# Reading a minibinder interface on 3-isopropylmalate dehydratase

The target is 3-isopropylmalate dehydratase from Lutibacter, an enzyme of leucine biosynthesis. The sequence here may be just one domain of it.

Target sequence: MVKFNKILSTAVPLPIENITTNQIIPAQFLKTSTREGLEKKLFKDWRYHNDGSVNDDFILNKDAYFGKILITGNNFGCGKNHKNAIWAIHDYGFRVVISSSFNNNFKYNSLNNNILPAQISKGFLQTLLKITTSDPKSLILVDFEEQIVTLKDTNQSEKFEIN

The site consists of the target's strand residues L8 and S9, helix residue N61, and loop residues T10, D63, F66, G67, K68, K137, L139 and D153. The binder has 68 residues and meets it with its second and third helices.

Starting binder: MDWKKILDELNVDDLDLDFLKDNYQKAKEIAKGGDKKRLKRVIEAIADFLERFPEQKEKVKRVRKMLQ

In silico complex, binder last:
């Protein structure tokens, strides 16, 4: 099992609370045994309009926002059938999800599938969401060993929980 | 506009930043597909990021001029 010691990356801010597994990928993909192609379904109902056209208003479709860190509102990953949702997140390119709370089964499955669920305070989460939204090039350092999230431009940091 | 020349100029390997290398590879794949508007946006995102490094600023200026 290879673990990242540190990740230094820009981030994608998705300030939505209570994101469910069937919002992370459509429900028909939550139970498939096939991992290949799940990254294309990541947030599919938000990334695309009903007619299949790209929803340019959705943050993942904005090319200025990139990186290996997803920052979300509280209670990320609620619902059932977490493994395929986590595979979609990982294979899309994310390695860390930052939130103020996670569903317990989401946390467990994330750790077993190479996604770090970094839990921080609501206050620091709002700071990260605001700054990364206004400046997509903001760098965030996630130290897995020390369990610290650092906003590099200000050196503001906070320990995160993974349990 | 010579996208190959622009991408060669924008090479990010010397920064050893995995997320930036991944975005650079995304730009190369977009170039194969011919979506010129999206390719420009991705290149601008990389260039905007590189501007934070003083040693990259002249490279960024050259790339932006090529995009005009």
């Amino acid at each position: 099992m290879v673990k990242f010691n540190k990740i230094l990356s820009t981030a994608v801010p998705l300030p939505i609370e209570n994101i469910t597994t069937n919002q992370i990928i459509p429900a028909q993909f939550l139970k498939t045994s096939t991992r290949e192609g799940l990254e294309k379904k990541l947030f599919k109902d938000w990334r695309y309009h009903n007619d299949g056209s790209v929803n340019d208003d959705f943050i993942l479709n904005k090319d200025a926002y990139f990186g290996k860190i997803l920052i979300t509102g509280n209670n990320f990953g609620c619902g059932k059938n977490h493994k395929n949702a986590i595979w979609a997140i990982h294979d899309y390119g994310f390695r860390v999800v930052i939130s103020s709370s996670f569903n317990n089964n989401f946390k467990y499955n994330s750790l077993n599938n190479n996604i770090l669920p970094a839990q921080i305070s609501k206050g620091f989460l709002q700071t990260l969401l605001k700054i990364t939204t206004s400046d997509p090039k903001s760098l965030i350092l996630v130290d897995f060993e020390e369990q610290i999230v650092t906003l590099k431009d200000t050196n503001q940091s906070e320990k995160f929980e993974i349990n | 506009m010579d996208w190959k020349k622009i991408l060669d100029e924008l090479n990010v390997d010397d920064l050893d930043l995995d997320f930036l290398k991944d975005n650079y590879q995304k730009a190369k794949e977009i170039a194969k597909g011919g979506d010129k508007k999206r390719l420009k946006r991705v290149i601008e995102a990389i260039a905007d990021f590189l501007e934070r490094f003083p040693e990259q600023k002249e490279k960024v200026k050259r790339v932006r001029k090529m995009l005009q």

Every structure and outcome below is a computed prediction, not a lab measurement. Each round makes replacements in the binder and is compared with the best design so far.

## Round 1

Q: With F to H at position 19, R to K at 41 and R to K at 52, would predicted binding get stronger?

A: No, it would weaken sharply, and no reliable pose emerges. Originally, binder F19 lies against target L8, S9, T10, F66, K68 and L139, while the arginines form salt bridges with target D63 and D153. Three contact points change together, so none can be blamed alone.

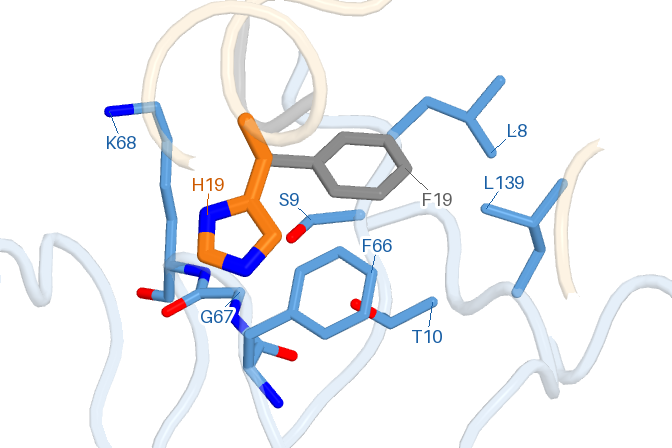
F to H at 19, overlaid on the earlier pose near target L8, T10, F66 and L139, with the old side chain gray, the new orange and target residues blue. Only one of the repeated predictions is pictured each time, with dashes for its possible hydrogen bonds; the description keeps to bonds found in a majority of the models.

## Round 2

Q: Does a variant with L to G at position 17, R to K at 38 and R to L at 41 at least match the best design so far?

A: No, its prediction falls far short, with no dependable placement. Both binder arginines had paired with target D63. Leucine cannot make that salt bridge and glycine may loosen the binder's loop, though either explanation is an inference.

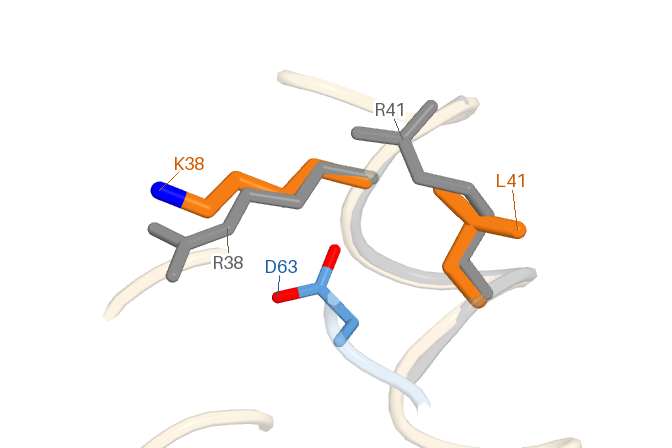
R to L at 41 and R to K at 38, overlaid on the earlier pose beside target D63.

## Round 3

Q: Keep, cut or indifferent: L to W at position 17, F to Y at 19 and F to T at 49?

A: Cut; predicted binding is much worse and the pose becomes uncertain. Binder F49 had rested on target T10, K137 and L139, and threonine offers far less surface. The added bulk at binder positions 17 and 19 could also be responsible.

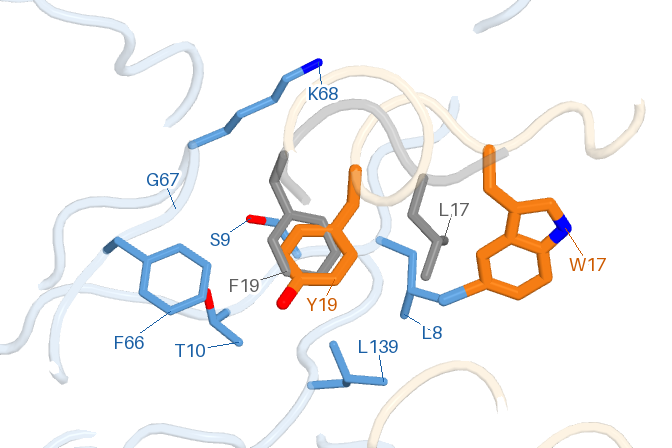
F to Y at 19 and L to W at 17, with target residues including L8, F66 and L139.

## Round 4

Q: Would D to E at position 18 strengthen predicted binding?

A: Yes, and it is carried forward. The binder side chain grows by one carbon and keeps its negative charge, but only grazes target K68 before and after. The contacts do not explain the gain.

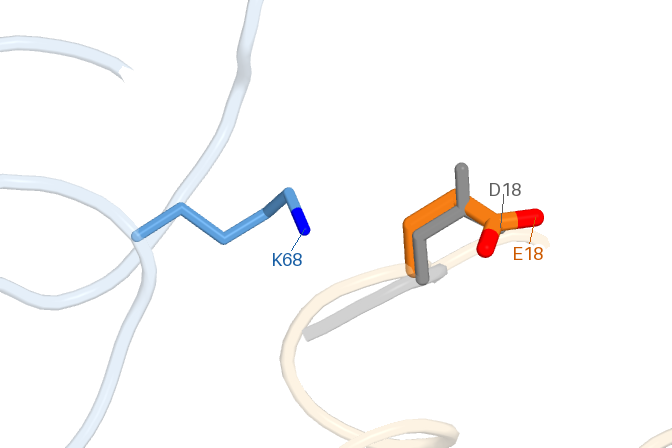
D to E at 18, near target K68.

## Round 5

Q: Does K to L at position 36 with D to N at 48 hold up against the best design so far?

A: Yes, it surpasses it in the prediction, and both replacements stay. Binder position 36 has no lasting target contact, and 48 merely brushes target K137 either way. Two charges disappear, but the interface shows no clear cause.

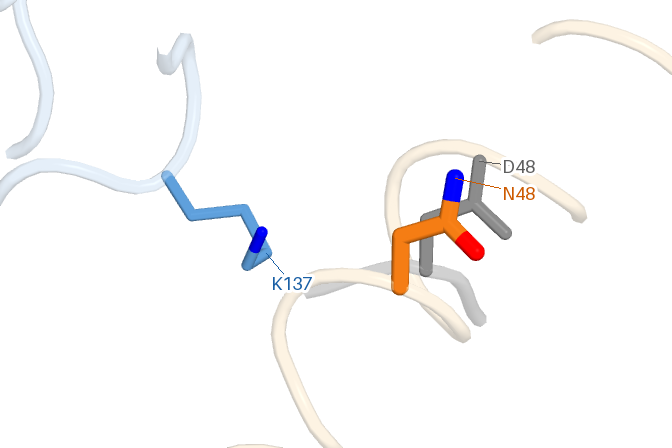
D to N at 48, near target K137.

## Round 6

Q: What is the call on F to H at position 19 with I to L at 43?

A: Cut; modelled binding worsens. Binder H19 gains a hydrogen bond to target T10 but loses phenylalanine's contacts with target L8 and L139. Elsewhere, binder L17 picks up target L8 and binder F49 reaches target F66. A smaller, polar ring probably suits this greasy patch less well, although the replacement at 43, off the interface, may contribute.

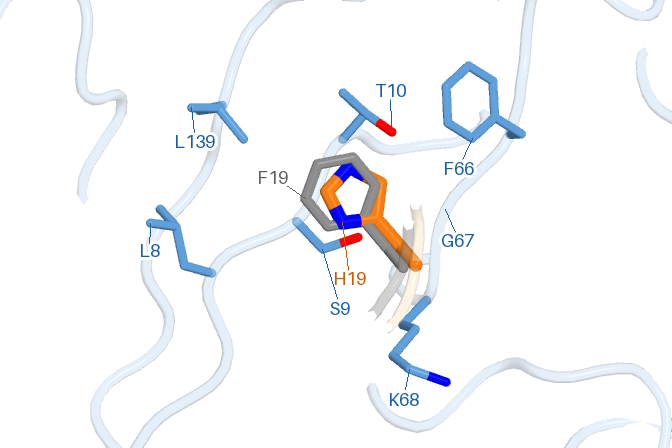
F to H at 19, among target L8, T10, F66 and L139.

## Round 7

Q: If the binder carried N to H at position 23 and R to K at 52, would it be predicted to bind more strongly?

A: Yes, and both are adopted. Binder H23 sits against target F66 as asparagine did, perhaps benefiting from ring-to-ring contact. Binder K52 retains the salt bridge to target D153 and the contact with L139, while trading a hydrogen bond to target K137's backbone for packing against that residue. The two replacements share the credit.

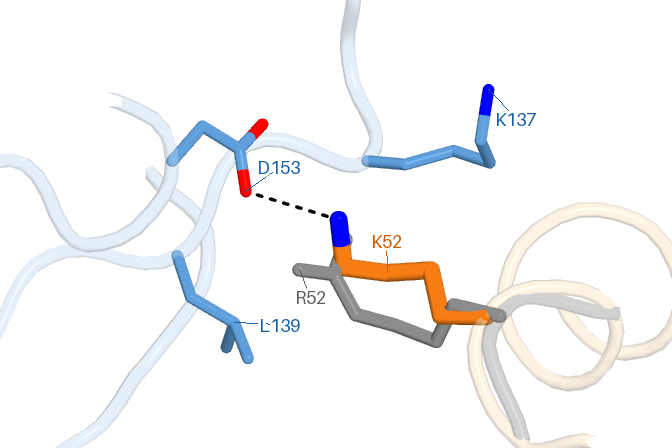
R to K at 52, with target K137, L139 and D153.

## Round 8

Q: Is L to V at position 20 with F to H at 49 at least as good as the best design so far?

A: No, it is predicted to be far weaker, without a trustworthy pose. Binder L20 had touched target F66, and binder F49 covered target T10, K137 and L139. Both replacements reduce nonpolar surface, a plausible cause.

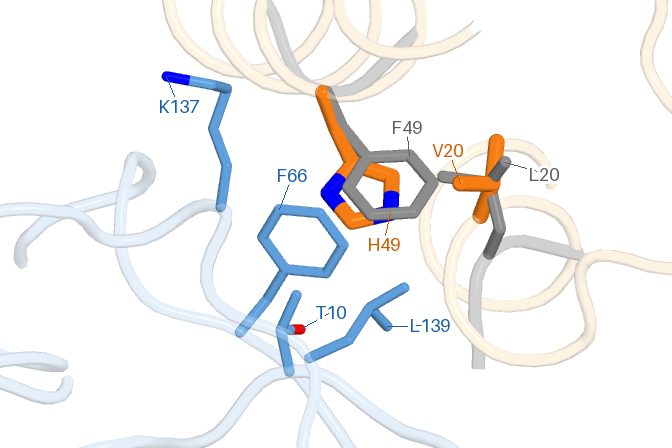
F to H at 49 and L to V at 20, overlaid on the earlier pose with target T10, F66, K137 and L139.

## Round 9

Q: Keep, cut or indifferent on D to N at position 35?

A: Indifferent; predicted binding is flat, so D35 remains. Neither version of this binder loop residue makes steady contact with the target, which may be why its charge matters little.

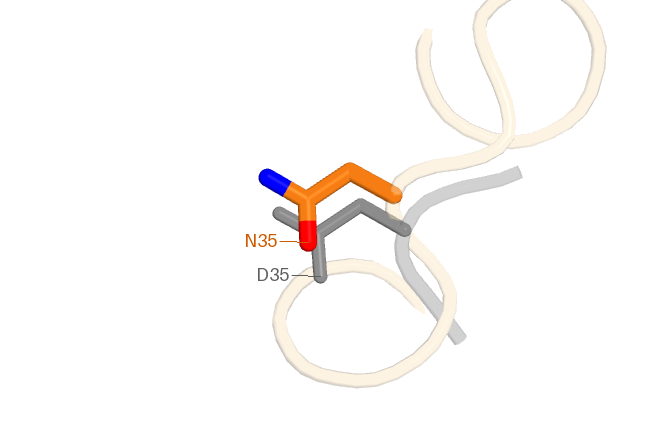
D to N at 35, with no target residue near enough to draw.

## Round 10

Q: Would D to N at position 14 with E to D at 18 improve predicted binding?

A: No, it would stay about the same, and neither is adopted. Binder position 14 has no stable contact, and 18 still only skims target K68. Undoing round 4 costs nothing evident here, so glutamate's advantage may depend on context.

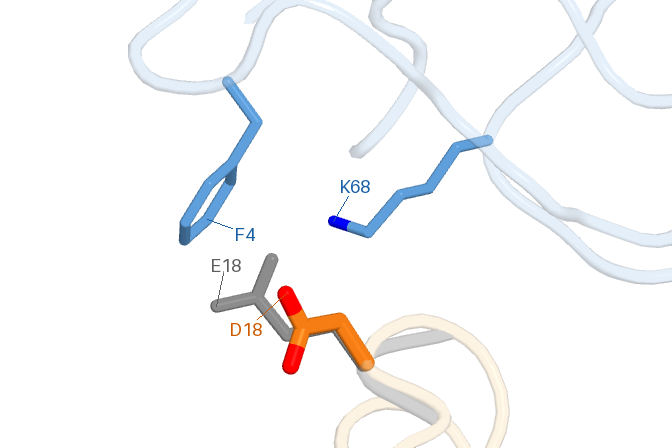
E to D at 18, with target F4 and K68.

## Round 11

Q: Does H to N at position 23 with R to H at 38 clear the bar set by the best design so far?

A: No, the prediction falls well below it and gives no convincing placement. Binder H23 had leaned on target F66, and binder R38 paired with target D63. Histidine is shorter than arginine and mostly uncharged, but its effect cannot be separated from the reversal at 23.

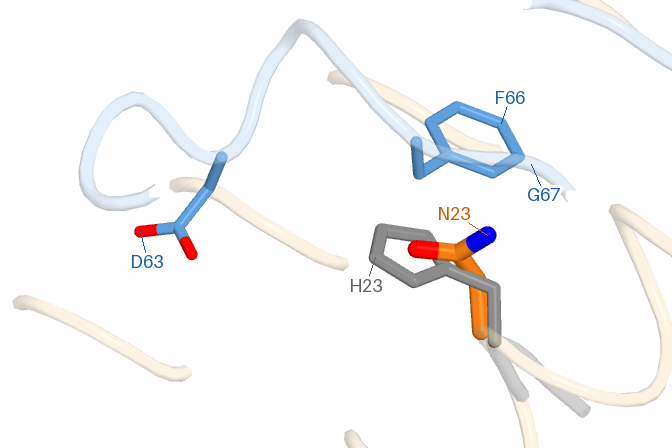
H to N at 23, overlaid on the earlier pose near target D63, F66 and G67.

## Round 12

Q: What is the verdict on E to I at position 18?

A: Indifferent; computed binding barely moves, and E18 stays. Acidic or nonpolar, this binder residue hardly reaches target K68, suggesting that its charge does little here.

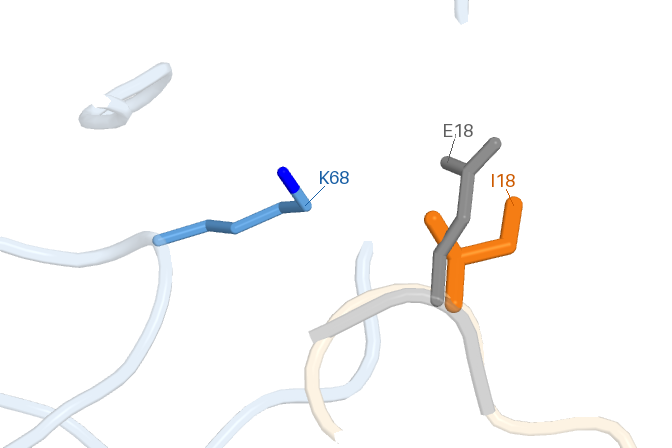
E to I at 18, near target K68.

## Round 13

Q: With E to D at position 18 and K to R at 52, would predicted binding rise?

A: No, it would weaken instead. Binder R52 regains the hydrogen bond to target K137's backbone and keeps the salt bridge to D153, but stops packing against K137. Since D18 seemed harmless in round 10, arginine is the likelier cause. An extra hydrogen bond need not be a gain.

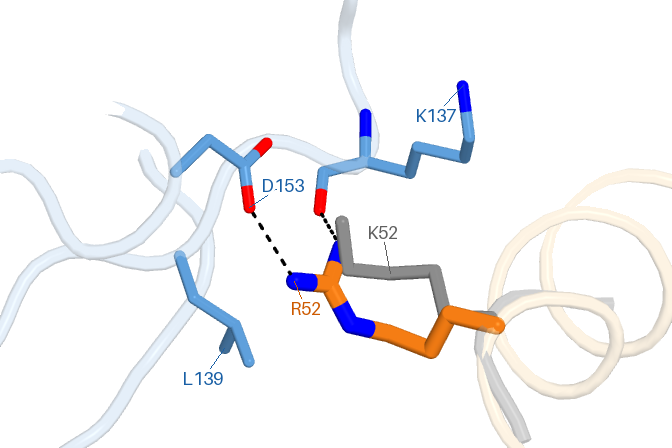
K to R at 52, with target K137, L139 and D153.

## Round 14

Q: Can D to N at position 14, E to D at 18 and L to A at 39 match the best design so far?

A: No, predicted binding falls short. The first two were neutral together in round 10, which implicates alanine in this background. Binder position 39 has no persistent target contact, so the interface offers no explanation.

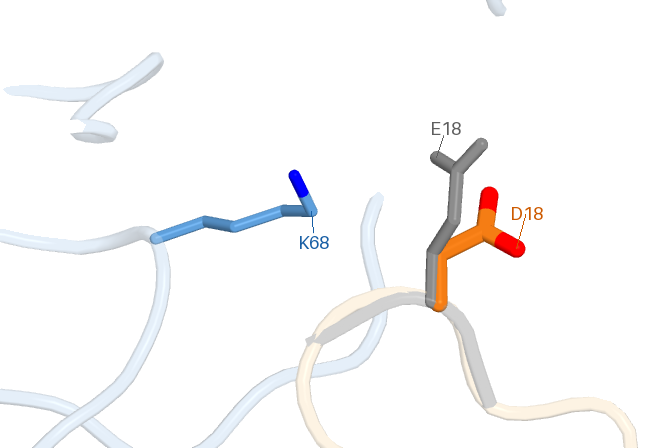
E to D at 18, beside target K68.

## Round 15

Q: Keep, cut or indifferent on F to L at position 19 with L to Y at 20?

A: Cut; predicted binding drops steeply and no credible pose remains. Both original binder residues touched target F66. Leucine may underfill the broad patch that binder F19 covered, or tyrosine may crowd it.

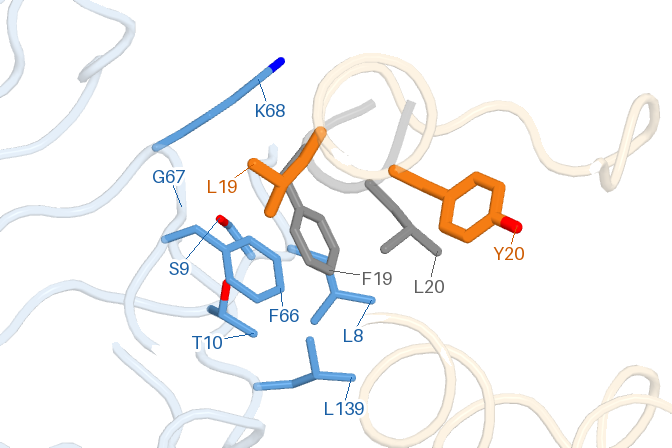
F to L at 19 and L to Y at 20, with target residues including L8, F66 and L139.

## Round 16

Q: Would R to K at position 38, L to A at 39 and E to I at 44 make predicted binding stronger?

A: Yes, and all three are kept. None of the new residues steadily touches the target, and binder position 38 even loses its salt bridge to target D63.

The gains lie elsewhere: binder L17 meets target L8, binder A45 meets target D63, and binder N48 forms a backbone hydrogen bond with target K137. Meanwhile, binder F19 leaves target G67 and binder V42 leaves target D63. The binder seems to settle differently, which may explain why K38 and A39 work here after appearing in weaker variants.

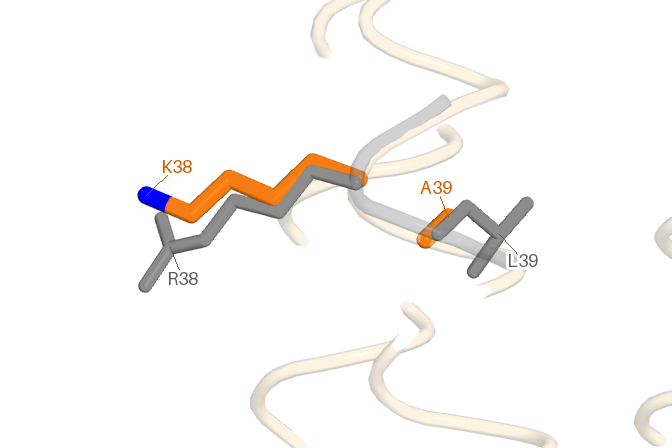
R to K at 38 and L to A at 39, with the old binder overlaid on the new pose and no target residue near enough to draw.

## Round 17

Q: Does D to N at position 22 at least equal the best design so far?

A: No, it is predicted to bind more weakly. Binder D22 forms a salt bridge with target K68, whereas neutral asparagine scarcely touches it. Binder E18 takes up a bridge to that lysine, apparently without making up the loss.

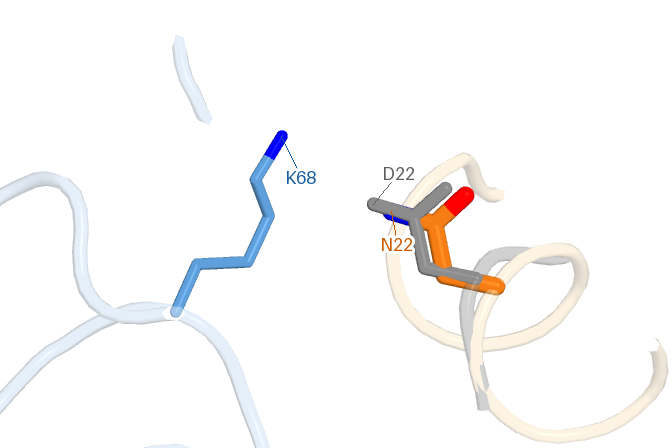
D to N at 22, near target K68.

## What this target wants

The best design overall comes from round 16. It has a confidently modelled interface and is predicted to bind far better than the start.

Final binder: MDWKKILDELNVDDLDLEFLKDHYQKAKEIAKGGDLKKAKRVIIAIANFLEKFPEQKEKVKRVRKMLQ

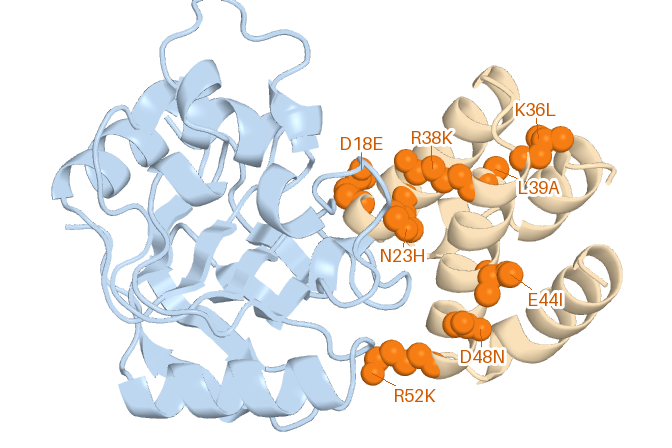
The final complex, with the target pale blue, the binder pale orange and side chains that differ from the start as orange spheres.

The predictions favor a nonpolar center. Binder F19 covers target S9, T10, F66, K68 and L139, and binder F49 covers target T10, K137 and L139. Binder L20, H23 and A45 gather around target F66, while binder L17 rests on target L8. Every variant replacing either phenylalanine fared worse, though always with other replacements alongside.

Around that center, they favor complementary charges. Binder D22 pairs with target K68, the pairing most directly tested. Binder R41 pairs with target D63, binder E51 with target K137, and binder K52 with target D153, where lysine seems preferable to arginine.

Binder position 18 tolerates varied side chains, 35 accepts a neutral one, and the salt bridge from 38 can be dispensable. The predictions argue against neutralizing position 22, making 19 or 49 smaller or more polar, and assuming that a replacement behaves alike in every background.